Designing a nanobody against a bacterial GYD domain protein

Target, the GYD domain protein: MSKYLFKSRLAPEGLKGLLSEGATARREAVERMVEGLGGRVESMYWAFGDDDVYVTAELPGNTSAAAMGMVVSSVGGVRTSTVVLLSADEIDEAARQKVQYRAPGA

Starting nanobody binder: EVQLVESGGGVVQPGGSLRLSCAASGFALSEYFMYWYRQAAGIERELIASIMPLDVTNYVDSVKGRFTISRDNSENTMYLQMNSLRAEDTGLYYCTALNPRALFFAVSGPLDYWGQGTLVTVSS

In silico complex, binder last:
């Protein structure tokens, strides 16, 4: 399982839906969507910044995360970006990776 | 008016096969997140398979390699091909649809729809 941050900007109609239906029902729908991709929602928040919604989720890998982004984009009216998140342990492992380099002519 | 109607359940011996159908009306199922859930007696419903727009599919481990979810957009019908059935597969099978627009827009109806279920019994 890998961790991802999804950032979304809602269309004006999406904001109206939030005001009329409430955030709880929308969170539950996102949880079902992520579960359908083999994942689990870790957190979900609405914000008043450059993006409107922030979701952290665990998914099987990059293909599942890309599929979520493509499915969401295919319905229109939203811009979504995906950020791969790495744990401290994963960063420590990356720092221990040896990059092998052979100089030309070696 | 939205309806989901399951069919194809029945009694089958272990190792047998069944094909479940979920006929949708009132929406194009190609635009919805579509799922199969099952419920055994005394147990909460569990997700078993999903098919998303663009034919992205997923399965839980217990059915992977044995079950295949698919759809026919021209018939507006989703299928679950169930092979190598086991006693543990006995239960009530539901199809369900989640409206992806409800994540981002106001909708005038429910966020999701559920069929009434079709019973699958695997016994010798």
């Amino acid at each position: 399982m890998s961790k991802y941050l999804f950032k979304s900007r809602l269309a004006p109609e999406g904001l109206k839906g939030l005001l009329s239906e409430g955030a709880t029902a929308r969170r539950e729908a996102v949880e079902r969507m992520v579960e359908g991709l083999g994942g689990r929602v870790e957190s979900m928040y609405w914000a008043f910044g450059d993006d409107d919604v922030y979701v952290t989720a665990e998914l099987p890998g990059n293909t599942s995360a890309a599929a979520m982004g493509m499915v969401v984009s295919s319905v229109g009216g939203v811009r979504t970006s995906t950020v791969v998140l790495l744990s401290a342990d994963e960063i420590d492992e990356a720092a221990r990776q040896k990059v092998q380099y052979r100089a030309p002519g070696a | 008016e939205v309806q989901l109607v399951e069919s194809g359940g029945g009694v089958v011996q272990p190792g047998g096969s069944l094909r479940l159908s979920c006929a949708a009306s009132g929406f194009a199922l190609s635009e919805y997140f579509m799922y199969w859930y099952r419920q055994a007696a005394g147990i909460e419903r569990e997700l078993i398979a999903s098919i998303m727009p663009l034919d992205v599919t997923n399965y839980v481990d217990s059915v992977k390699g044995r079950f295949t979810i698919s759809r026919d957009n021209s018939e507006n019908t989703m299928y679950l091909q169930m092979n190598s059935l086991r006693a543990e597969d006995t239960g009530l099978y539901y199809c369900t649809a989640l409206n992806p627009r409800a994540l981002f827009f106001a909708v005038s109806g429910p966020l999701d729809y559920w069929g009434q279920g079709t019973l699958v019994t695997v016994s010798s």

The site is largely helical. The target offers nonpolar residues, including L10, V30, M33, L37, V71, V72 and V78, alongside charged E13, E21, R26 and R32. All three binding loops (CDRs) of the nanobody meet this surface, CDR3 most extensively.

All structures and outcomes here come from computation, not measurement. Each trial edits the running best binder and is compared with it; edits are discarded unless stated otherwise.

Trial 1. Problem: In CDR3, L111 rests against target A25. What does L111V do? Solution: Predicted binding is essentially unchanged. The shorter valine only grazes A25, suggesting that this packing contributes little.

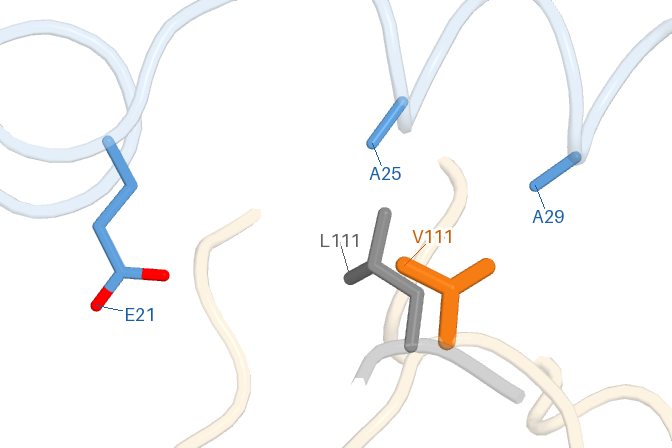
L111V near target E21, A25 and A29, with the old side chain gray, the new one orange and target residues blue. The close-ups each come from a single predicted structure, whose polar contacts are dashed; the text counts only contacts that most of the models share.

Trial 2. Problem: The backbone of CDR3's A102 hydrogen-bonds to target R26. Does A102G matter? Solution: The modelled interface holds about level. Glycine keeps the bond, so the methyl group appears dispensable.

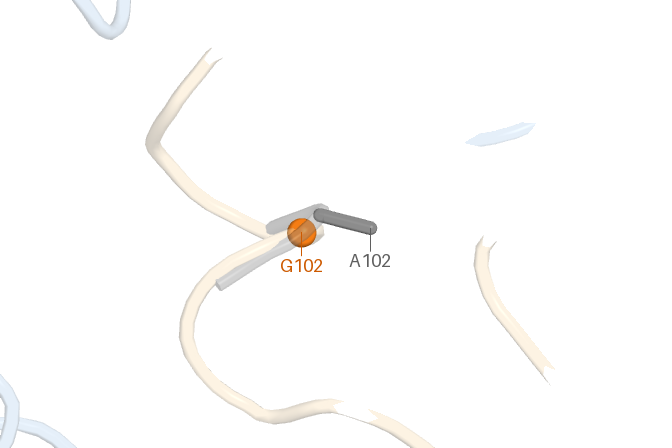
A102G, with no target residue close enough to draw.

Trial 3. Problem: P53 in CDR2 contacts target V71, and L103 in CDR3 lies against target A29, V30 and M33. What follows from P53L with L103M? Solution: The pair is predicted to boost binding and is carried forward. L53 brushes target V71, S74 and V75, while M103 keeps the same partners. Flexible methionine may fit them better, but either edit could be responsible.

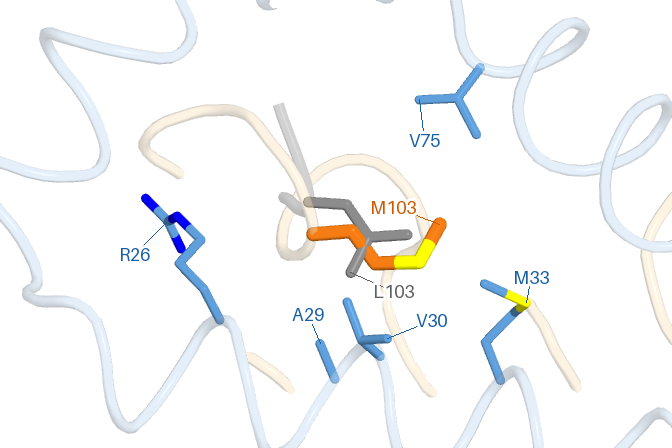
L103M beside target A29, V30 and M33.

Trial 4. Problem: Y35 in CDR1 leans on target R32 and hydrogen-bonds to its backbone; A106 in CDR3 skims target G17, S20, E21 and R26. How do Y35S and A106N fare? Solution: The modelled interface deteriorates sharply. No reliable binding arrangement emerges. Serine is probably too short to replace tyrosine, though asparagine may also hurt.

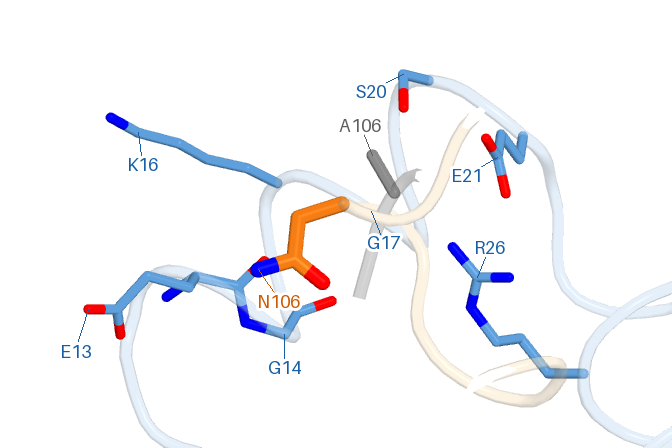
A106N laid onto the earlier design's pose, near target G17, S20, E21 and R26.

Trial 5. Problem: A102 bonds through its backbone to target R26, and L111 touches target A25. What about A102E with L111V? Solution: They are predicted to diminish binding greatly. E102 lands near target E21. Since L111V alone is neutral, repulsion between the glutamates is the likely cause.

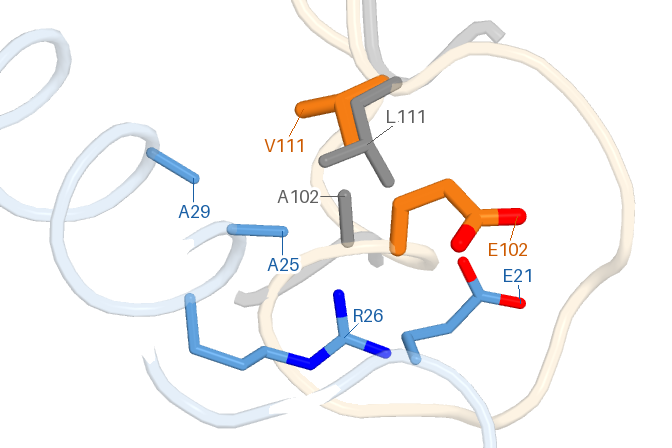
A102E and L111V with target E21, A25, R26 and A29.

Trial 6. Problem: L53 lightly touches target V71, S74 and V75, while A106 skims the region around target E21. What do L53Y and A106N do? Solution: The modelled interface deteriorates markedly. Y53 settles against target V71 and S74, N106 makes only glancing contacts, and binder V107 loses its backbone hydrogen bond to target E21. Either larger residue might displace its loop.

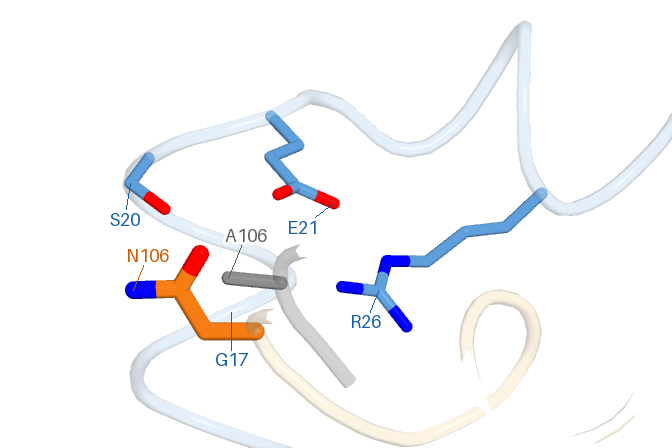
A106N near target G17, S20, E21 and R26.

Trial 7. Problem: Given L53's light contact with target V71, S74 and V75, what does L53V alone do? Solution: It is predicted to diminish binding substantially. Valine presses on target V71, but CDR3 loses contacts with target G14 and E21. Branching near the backbone might shift the binder; local contacts do not explain so large an effect.

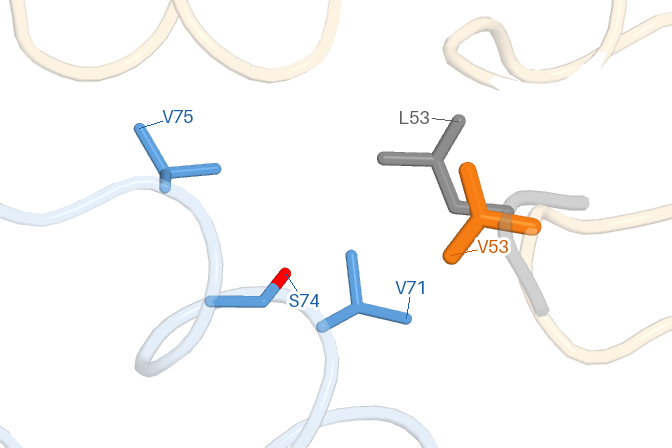
L53V beside target V71, S74 and V75.

Trial 8. Problem: V56 in CDR2 grazes target L37 and A67. How does V56N fare? Solution: The modelled interface deteriorates. Asparagine retains only faint contact with L37, and a polar amide probably suits this nonpolar patch less well.

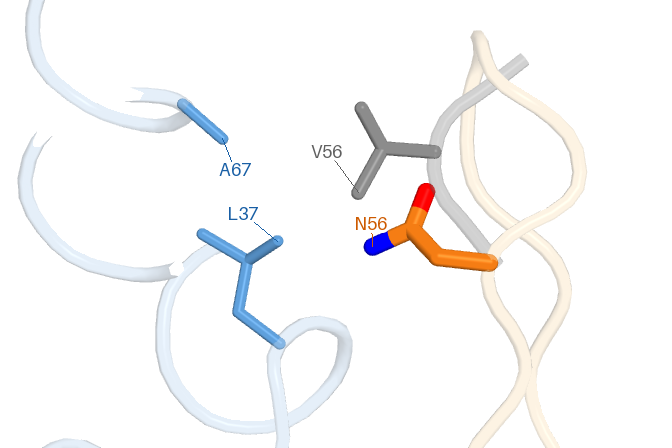
V56N near target L37 and A67.

Trial 9. Problem: F104 in CDR3 nestles among target L10, V72 and V78. What is the effect of F104M? Solution: This edit is predicted to diminish binding severely. Of those partners, methionine keeps only V78, suggesting that spanning the pocket takes a broad ring.

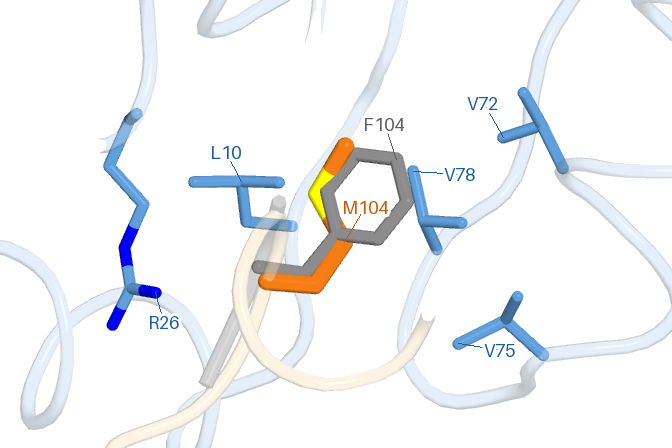
F104M among target L10, V72 and V78.

Trial 10. Problem: Y35 holds target R32 through packing and a hydrogen bond, and A106 brushes target E21. What comes of Y35R with A106S? Solution: The modelled interface deteriorates. S106 gains a hydrogen bond to E21, but R35 hardly reaches R32, which also loses its bond to binder T96. Placing two arginines close together may outweigh the gain.

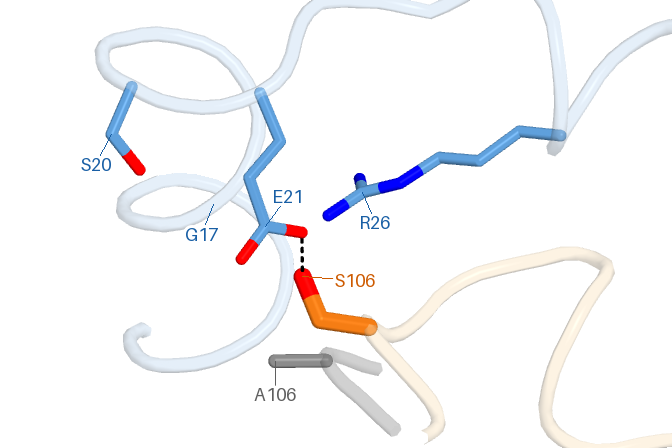
A106S near target G17, S20, E21 and R26.

Trial 11. Problem: M103 covers target A29, V30 and M33, while F104 meets target L10, V72 and V78. What happens with M103D and F104N? Solution: Together they are predicted to diminish binding drastically. The binder cannot be placed with confidence, plausibly because burying a charge and an amide against nonpolar residues is costly.

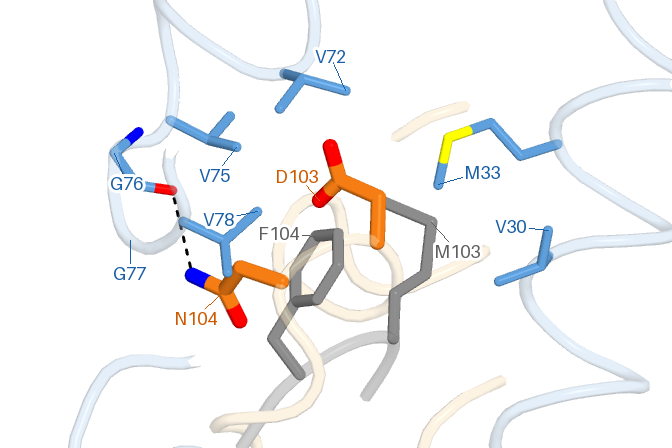
M103D and F104N with target V30, M33, V72 and V78.

Trial 12. Problem: F104 occupies the pocket by target L10; F105 lies along target E13, G14, G76 and G77. How do F104Y and F105T fare? Solution: The modelled interface deteriorates. Y104 keeps the pocket contacts, whereas T105 retains only a backbone bond to target R26. Lost ring packing is a likely cause, though tyrosine's hydroxyl may contribute.

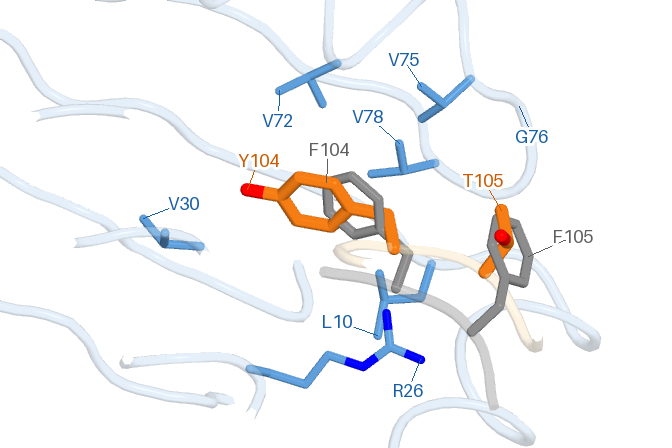
F104Y and F105T with target L10, R26, V72 and V78.

Trial 13. Problem: M52 in CDR2 touches target M33, G36 and L37. What does M52L change? Solution: The modelled interface improves, and the edit joins the running best. Leucine contacts target L37 and V71, while binder Y37 gains a hydrogen bond to target R32. The branched side chain may bridge the two helices more snugly.

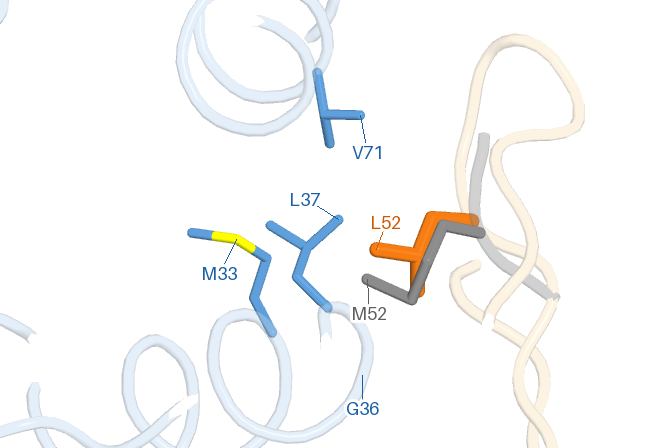
M52L among target M33, G36, L37 and V71.

Trial 14. Problem: S50 in CDR2 hydrogen-bonds to the backbone of target G36, and F105 contacts target E13, G14, G77 and V78. What about S50M with F105W? Solution: The combination is predicted to diminish binding greatly. M50 trades the bond for packing alone, W105 lies against just target G76 and G77, and binder Y35 loses its bond to target R32. Extra bulk at either position may unseat the binder.

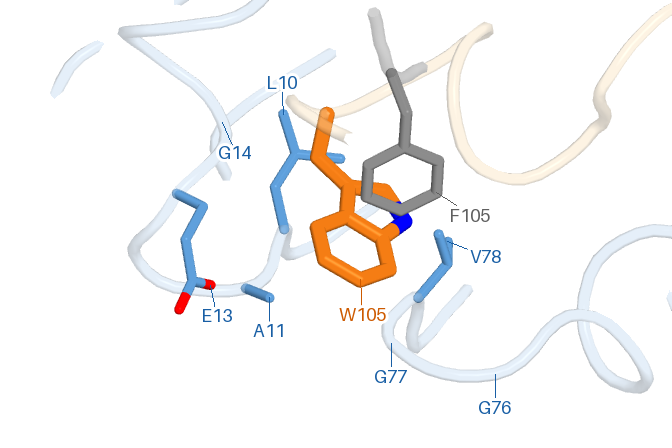
F105W near target E13, G14, G76, G77 and V78.

Trial 15. Problem: F105 spans target E13, G14, G77 and V78, while CDR3's D112 forms a salt bridge with target R32. What do F105I and D112W do? Solution: The modelled interface deteriorates steeply. I105 keeps only E13 and G77, and W112 touches R32 without pairing its charge. Both losses probably matter.

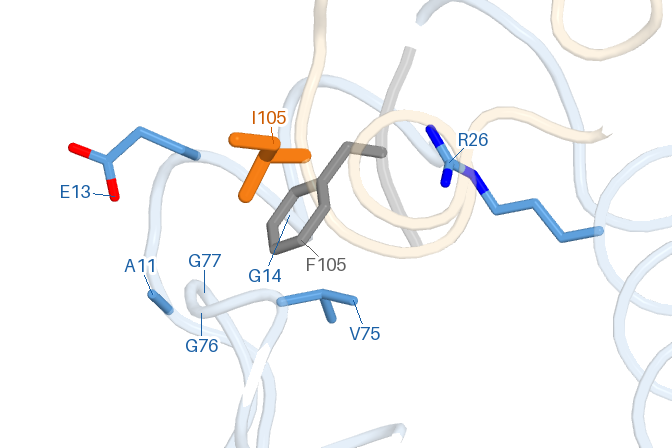
F105I near target E13, G14, R26 and G77.

Trial 16. Problem: Y35 and CDR3's T96 both hydrogen-bond to target R32. What follows from Y35D with T96I? Solution: They are predicted to diminish binding sharply. No dependable placement is found. Despite its complementary charge, aspartate may lack tyrosine's reach, and isoleucine's side chain cannot hydrogen-bond.

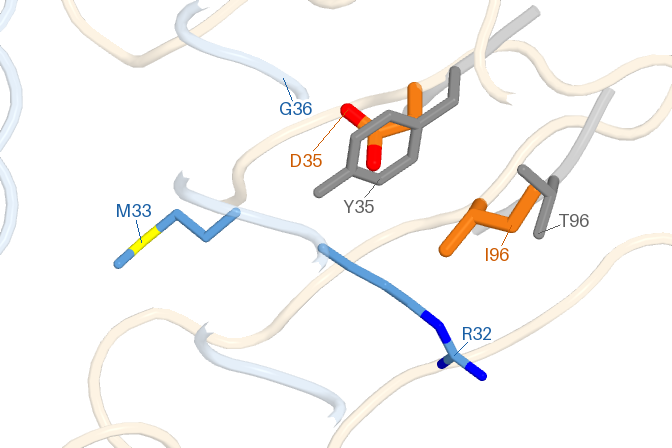
Y35D and T96I with target R32, M33 and G36.

Trial 17. Problem: M103 sits on target A29, V30 and M33, and V107 in CDR3 grazes target E21. How do M103S and V107I fare? Solution: The modelled interface deteriorates severely. S103 makes only a backbone bond to target R26, and I107 brushes target E13. Uncovering the nonpolar patch seems the likelier cause.

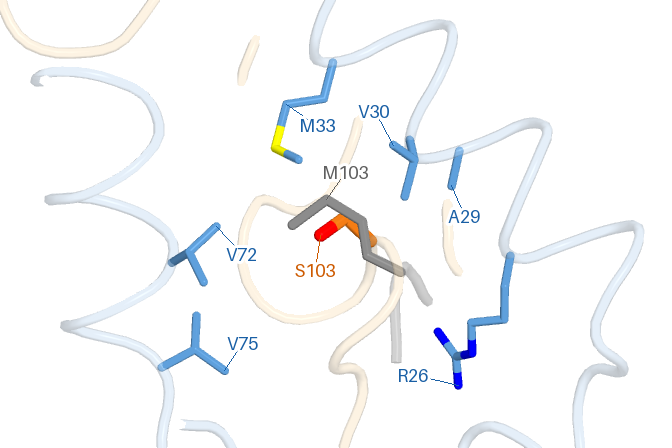
M103S beside target R26, A29, V30 and M33.

Trial 18. Problem: F33 in CDR1 bridges target M33 and V71, and N58 in CDR2 touches target L37. What results from F33T with N58I? Solution: These edits are predicted to diminish binding substantially. I58 keeps L37, but T33 misses V71, and binder Y35 and Y37 lose their bonds to target R32. The ring may help position its neighbors.

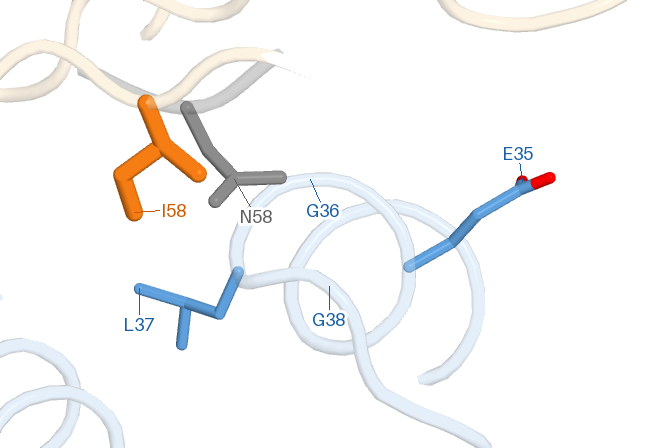
N58I beside target E35, G36, L37 and G38.

Trial 19. Problem: A106 now rests on target E21, and L111 on target E28 and A29. What do A106P and L111R do? Solution: The pair is predicted to boost binding and is kept. P106 meets target G17, while R111 forms a salt bridge with E21 and contacts target A25. Charge pairing and a stiffer loop may both help, though their effects are not separated.

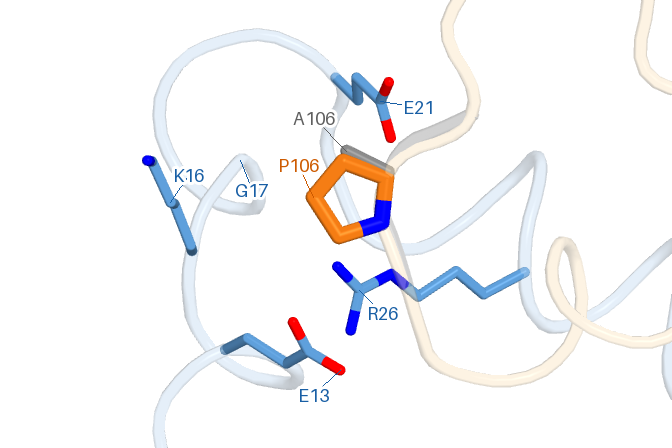
A106P near target E13, K16, G17, E21 and R26.

The overall best design carries M52L, P53L, L103M, A106P and L111R. Its modelled interface improves greatly on the start and is predicted with confidence.

Final sequence: EVQLVESGGGVVQPGGSLRLSCAASGFALSEYFMYWYRQAAGIERELIASILLLDVTNYVDSVKGRFTISRDNSENTMYLQMNSLRAEDTGLYYCTALNPRAMFFPVSGPRDYWGQGTLVTVSS

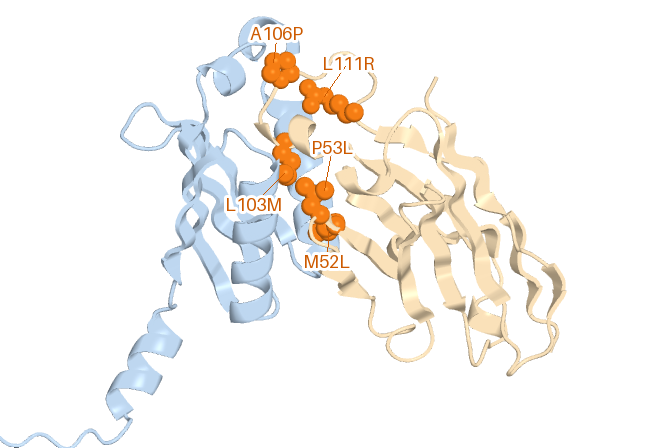
The final complex, with the target pale blue, the binder pale orange and side chains that differ from the start as orange spheres.

Against this target, the predictions favor a nonpolar CDR3 core: methionine or leucine at 103 over target A29, V30 and M33, phenylalanine at 104 among target L10, V72 and V78, and another at 105 along target G14 and G77. Binder F33, L52, L53 and V56 extend the nonpolar cover across the helices.

Around that core, they favor matched polar partners: binder Y35, T96 and D112 for target R32, and small S50 for the backbone of target G36. Binder R111, reaching target E21, is favored in combination with P106. They disfavor an acidic residue at binder position 102, small or polar replacements in the core, and combinations that remove Y35 or resize F105.